# Nanobody variants against a molybdopterin synthase subunit

The target is the molybdopterin synthase sulfur carrier subunit from Candidatus Bathyarchaeota archaeon.

Target sequence: MSLETKTVEIRVRLLGFLARLYGSDEITLRFDEKPRLIELLGKLAGRKRRFRRALFDEEGDLRWNILLLVNRRDVSVLDGLDTRLKDGDEVVLAPISHGS

Starting nanobody, numbered sequentially rather than by an antibody scheme: QVQLVESGGGLVQAGGSLRLSCAASGRLEHVWSLGWFRRAPGKEREFVAVIRVNSGITFYTDSVKGRFTISRDHAKNTVSLQMNSLRPEDTAVYYCAAIVLIVDPDLVLITAYWGQGTRVTVSA

Predicted starting complex, target first:
Amino acid sequence: MSLETKTVEIRVRLLGFLARLYGSDEITLRFDEKPRLIELLGKLAGRKRRFRRALFDEEGDLRWNILLLVNRRDVSVLDGLDTRLKDGDEVVLAPISHGS
Amino acid sequence: QVQLVESGGGLVQAGGSLRLSCAASGRLEHVWSLGWFRRAPGKEREFVAVIRVNSGITFYTDSVKGRFTISRDHAKNTVSLQMNSLRPEDTAVYYCAAIVLIVDPDLVLITAYWGQGTRVTVSA
Repeated sequence: MSLETKTVEIRVRLLGFLARLYGSDEITLRFDEKPRLIELLGKLAGRKRRFRRALFDEEGDLRWNILLLVNRRDVSVLDGLDTRLKDGDEVVLAPISHGS
Repeated sequence: QVQLVESGGGLVQAGGSLRLSCAASGRLEHVWSLGWFRRAPGKEREFVAVIRVNSGITFYTDSVKGRFTISRDHAKNTVSLQMNSLRPEDTAVYYCAAIVLIVDPDLVLITAYWGQGTRVTVSA
């Protein structure tokens, strides 16, 4: 068999106030199988209540001012939160400022 | 790069309706979201409603949910805000906004373009 098995490793970059809330601007998350983006966000947030509230409203929906990129592409041109991730992918979370 | 022109503001009694319109022109290929923000006297500009250009997903601030509806006419490059059941606290200058997203190899650029604003006054 020529199948190579390895842990799926995803790099996450946090911009702006998200990095301050989280305590780091870059995180590597590892999975046994290819995760969906929503699963990655859940693992990323963990028990960080203030961070989770910065991403999601009370109904669990992503807030209007959060940009999600997978490999520099807006997830709205992919499968949204159901976007499947693979080893080596980069996920960027950025808050949108509306004051400039 | 993006020009926005609002219309439809005016004076209306509480409980009334107004429809705001915003014509967008210029370099529109990188517009990520179109929307409406407002500034009441003595306050900061606040989010009212946005629509994602590519998905059509809409977002509203809590105080306007169920009363305001954002919509987009793709063919005419316009975004509209139907405002029903207006209240005196909705009194503000309403600004159309275009949020432009440019992703290049080295960075993500996010910027906003604003219209001149259209005044909405809701009398008791």

Every structure and binding outcome here is predicted, and none is measured.

## CDR2 and the CDR3 loop

If the starting binder receives Ser55Asn, it is predicted to bind the target more strongly. Both side chains rest against target Ser76, but with asparagine in place, neighboring binder Asn54 also meets that serine. The amide may settle this stretch of CDR2 against the target helix. This variant becomes the reference, the best design so far, on which the next substitution is made.

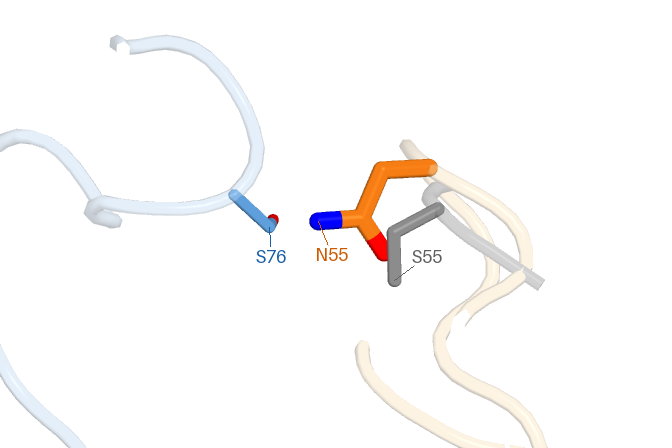
Ser55Asn beside target Ser76, with the old side chain in gray, the new one in orange and the target in blue. Throughout, dashed lines are the polar contacts of just the one model drawn; the discussion ignores those that don't recur across predictions.

Introduced into the reference, Leu107Val is a neutral change for predicted binding. The CDR3 leucine only grazes target Arg72, and the shorter valine makes no steady contact, so there seems to be little to lose. Leu107 stays.

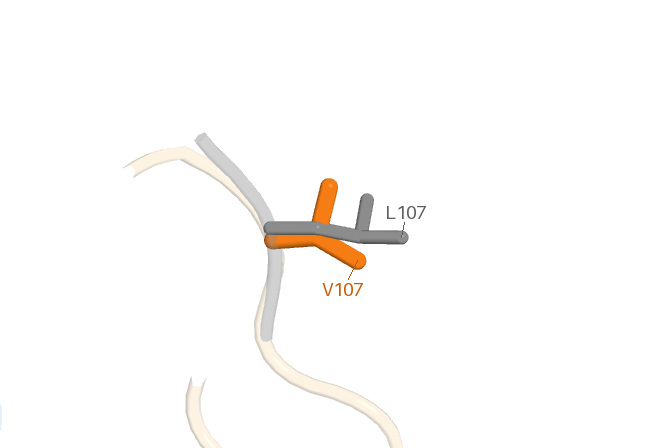
Leu107Val, with no target residue near enough to be drawn.

Against the target, the Arg52Met variant is predicted to perform far worse than the reference. In CDR2, Arg52 hydrogen bonds to the backbone of target Trp64. Methionine cannot donate that bond, a plausible cause, although the variant yields no reliable model of the complex. Arg52 is retained.

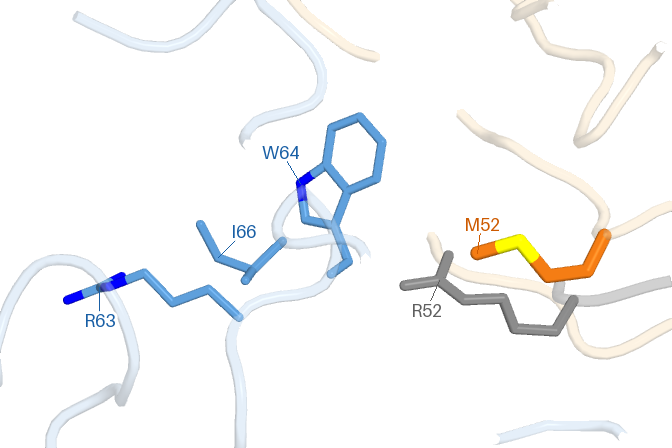
Arg52Met with target Arg63, Trp64 and Ile66.

If the reference takes Pro105Gly and Asp106Gly together, it is expected to bind more strongly. The backbone hydrogen bond from binder Pro105 to target Arg72 disappears, and both glycines merely brush that arginine, as Asp106 did. Elsewhere, binder Leu101 gains contact with target Asp74. Added flexibility may let CDR3 settle differently, but this comparison cannot separate the substitutions. Both are carried forward.

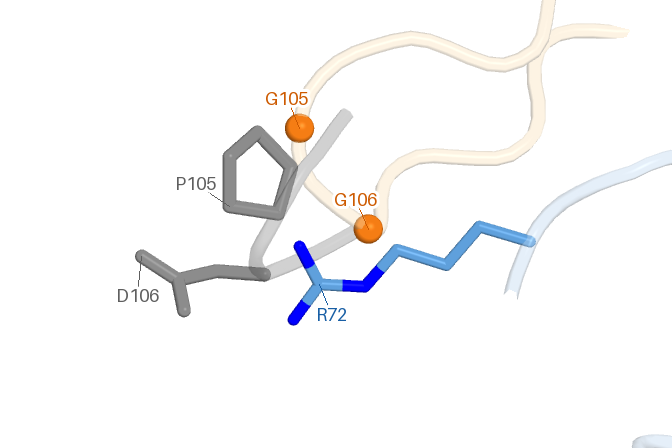
Pro105Gly and Asp106Gly near target Arg72.

## The hydrophobic face and its polar rim

Introduced together, Trp32Ile and Ile110Tyr are a large setback for predicted binding. In CDR1, Trp32 lies against target Leu67 and Ile96 and hydrogen bonds to target Asp74, while Ile110 in CDR3 touches the same Ile96. The variant cannot be placed with confidence. Losing the indole, crowding the patch with tyrosine, or both could be responsible, and neither substitution is kept.

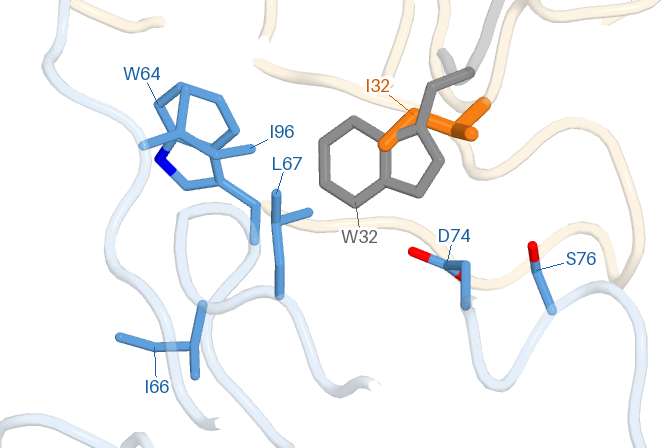
Trp32Ile among target Trp64, Ile66, Leu67, Asp74, Ser76 and Ile96.

The Asn55Gln variant performs far worse than the reference in the predictions. Binder Asn55 sits against target Ser76, whereas glutamine gives no dependable bound arrangement. Since the amide is conserved, the extra methylene probably carries it beyond a snug fit. Asn55 stays.

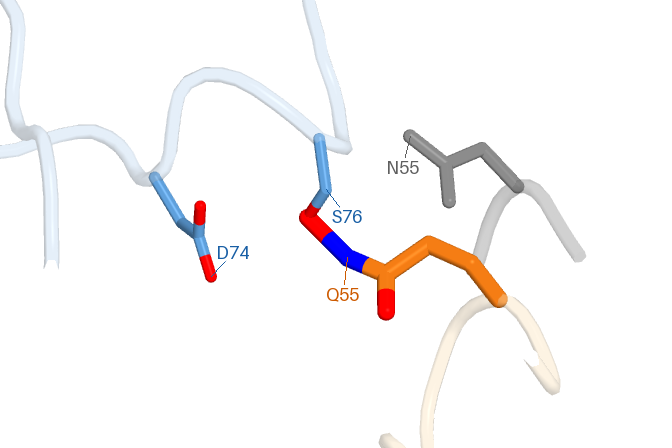
Asn55Gln with target Asp74 and Ser76.

If the reference instead receives Asn55Ser, it is predicted to bind much less strongly. Serine scarcely reaches target Ser76, and binder Asn54 loses both its hydrogen bond and its packing with that residue. Asn55 appears to support its neighbor as well as making its own contact, and it is retained.

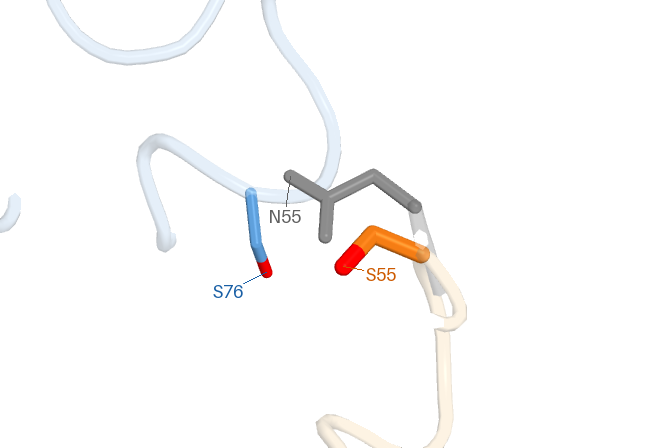
Asn55Ser beside target Ser76.

## Around target Trp64 and Arg72

Introduced into CDR2, Val50Thr is a major setback for predicted binding. Binder Val50 lies against target Trp64, and no trustworthy complex emerges with threonine. The two side chains are nearly the same shape, which suggests that the penalty comes from burying a hydroxyl beside the aromatic ring. The reference keeps valine.

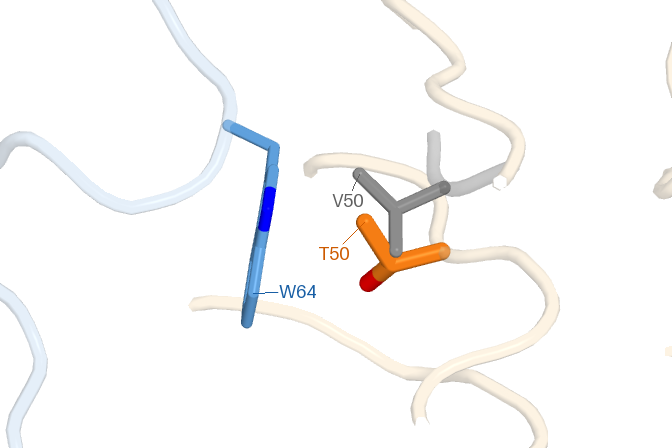
Val50Thr beside target Trp64.

Against the target, the Gly106Phe variant is predicted to perform on par with the reference. Phenylalanine leans on target Arg72, which glycine only skims, and binder Asp62 is no longer near the like charge of target Glu58. Both changes look helpful, so the contacts do not explain the lack of gain. Gly106 remains.

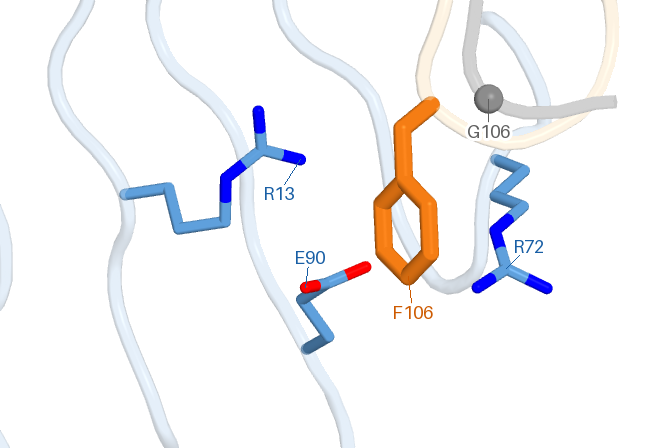
Gly106Phe with target Arg13, Arg72 and Glu90.

If the reference is given Arg52Ser, it is expected to bind far less strongly. Serine can donate a hydrogen bond but is probably too short to reach the backbone of target Trp64, and the variant's placement is uncertain. Together with the methionine result, this suggests a need for both reach and a donor, and perhaps positive charge. Arg52 stays.

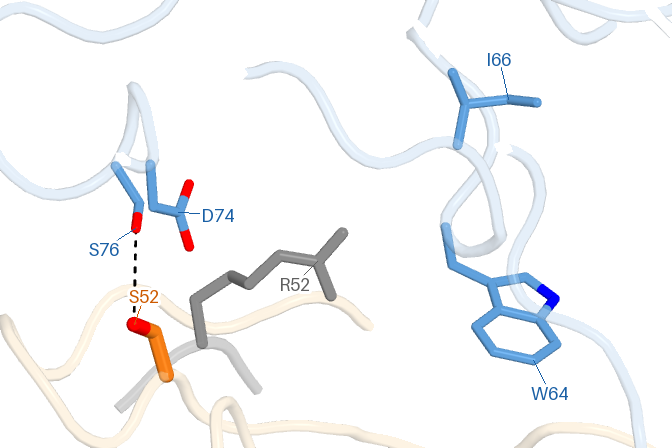
Arg52Ser with target Trp64, Ile66, Asp74 and Ser76.

Introduced into CDR2, Phe59Met is a severe setback for modelled binding. The binder's ring rests against target Arg63 and Trp64, while methionine leaves the complex poorly defined. Hydrophobicity alone seems insufficient, perhaps because a flexible chain cannot replace a flat, rigid surface. Phe59 is kept.

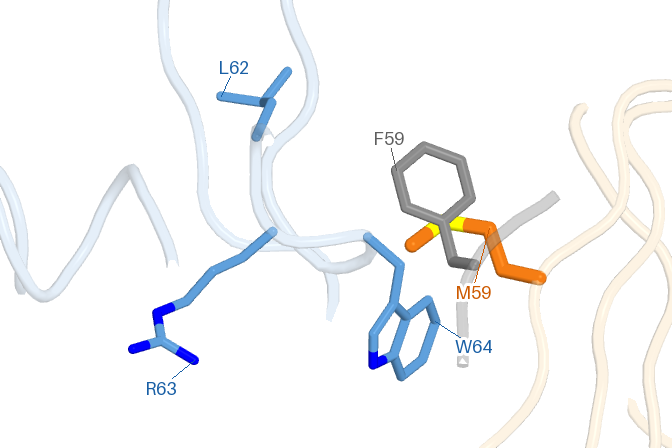
Phe59Met with target Leu62, Arg63 and Trp64.

The Val103Tyr variant is predicted to fare far worse than the reference. In CDR3, valine contacts target Leu69 and Arg72, but tyrosine keeps only Leu69. Binder Ile99 also loses target Trp64, and binder Leu101 loses target Asp74. The large ring may displace the loop, outweighing any relief as binder Asp62 parts from the like charge of target Asp57. Val103 stays.

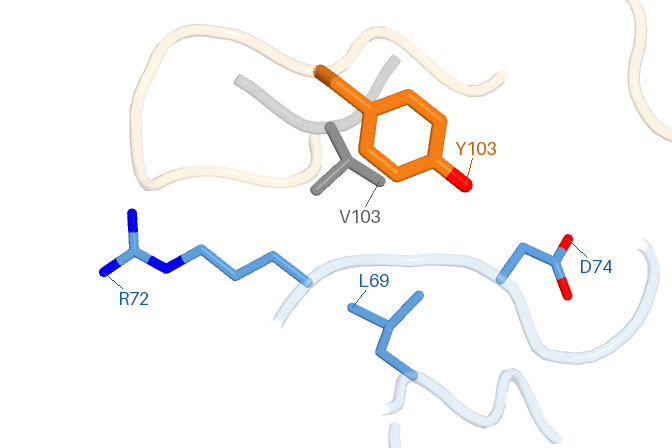
Val103Tyr with target Leu69, Arg72 and Asp74.

If the reference takes Gly106Asp, it is predicted to bind more strongly. Where glycine hardly touched, aspartate forms a salt bridge with target Arg72 and a backbone hydrogen bond to target Arg13, apparently offsetting the nearby negative charge of target Glu90. Binder Ile99 and Val108 gain contacts with target Ile96 and Leu15, respectively, and binder Asp62 is no longer close to target Glu58.

This variant becomes the reference. It restores the starting aspartate and differs from the lower-ranked Ser55Asn variant only by Pro105Gly, so glycine at 105 may be what allows Asp106 to reach its partners.

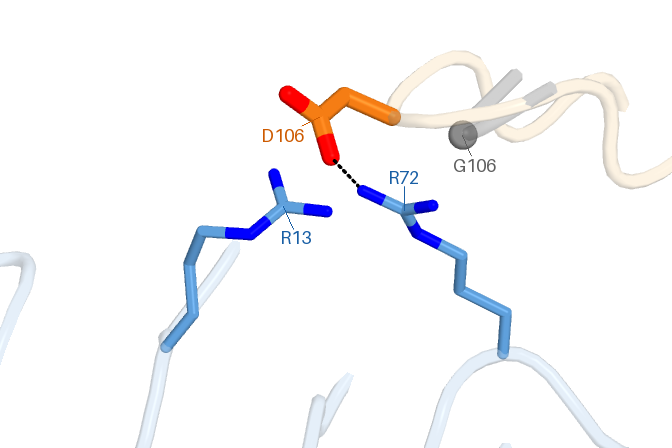
Gly106Asp with target Arg13 and Arg72.

## Along the target's strands and helix

Introduced into the new reference, Val103Phe is a large setback for predicted binding. Phenylalanine preserves the contacts with target Leu69 and Arg72, and binder Trp32 and Ile110 gain packing against target Asp74 and Leu67, respectively. Binder Asp62 also leaves the like charge of target Glu59. However, binder Asn54 and Phe59 lose their respective packing against target Ser76 and Arg63. As with tyrosine, a ring here may shift the binder at the expense of distant contacts. Val103 is retained.

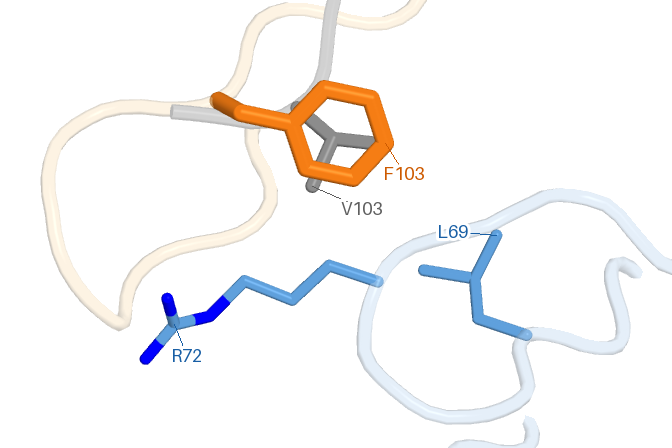
Val103Phe with target Leu69 and Arg72.

Made in this background, the Asn55Ser variant again performs far worse than the reference in the predictions. Serine still meets target Ser76, but binder Asn54 no longer nestles against it, and binder Asp106 loses its salt bridge with target Arg72. Separation of binder Asp62 from target Glu59 does not appear to compensate. The influence of position 55 seems to extend beyond CDR2, and asparagine stays.

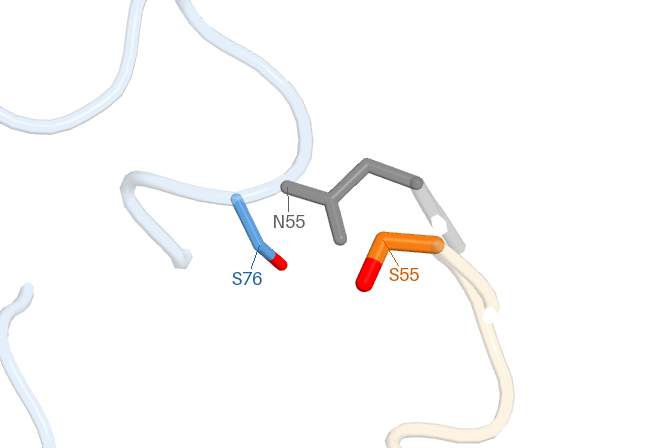
Asn55Ser next to target Ser76.

If the reference receives Leu101Val, it is expected to bind more strongly. The smaller CDR3 side chain keeps target Leu67 and gives up target Asp74, while binder Trp32 gains target Ile66 and binder Arg45, in the framework, reaches target Ser100. Withdrawing a nonpolar group from a carboxylate may let the surfaces sit more comfortably. The substitution is carried forward.

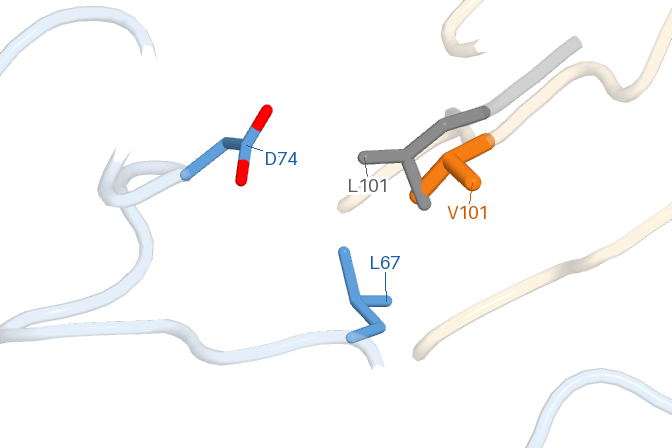
Leu101Val with target Leu67 and Asp74.

## The whole interface

The best design of the series carries Ser55Asn, Leu101Val and Pro105Gly, and its predicted binding ranks far above that of the start.

Final sequence: QVQLVESGGGLVQAGGSLRLSCAASGRLEHVWSLGWFRRAPGKEREFVAVIRVNNGITFYTDSVKGRFTISRDHAKNTVSLQMNSLRPEDTAVYYCAAIVVIVDGDLVLITAYWGQGTRVTVSA

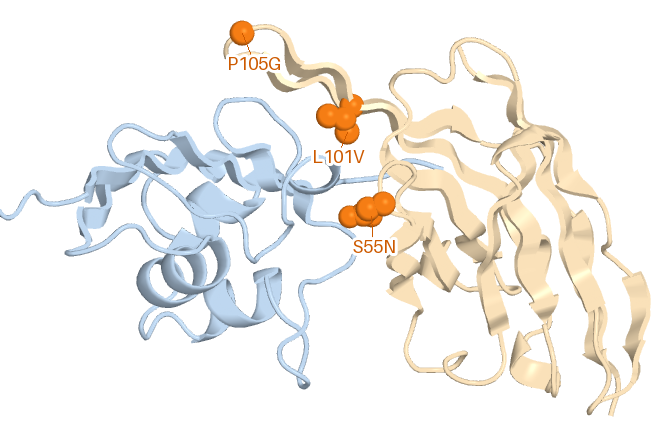
The final complex, with the target in pale blue, the binder in pale orange and side chains that differ from the start as orange spheres.

The predictions favor a hydrophobic cradle for target Trp64, built from binder Phe37, Phe47, Val50, Phe59 and Ile99, with binder Arg52 bonding to its backbone. Binder Trp32 and Ile110 cover the adjoining patch around target Ile96, although their separate contributions are untested. At target Ser76, the preferred partner is binder Asn55, alongside Asn54.

In CDR3, the predictions favor compact valines at 101 and 103, and glycine at 105 followed by an aspartate that pairs with target Arg72. Binder position 107 accepts leucine or valine. The binder substitutions they advise against are aromatic rings at 103, polar threonine at 50, methionine at 59, methionine or serine at 52, and either the shorter serine or the longer glutamine at 55.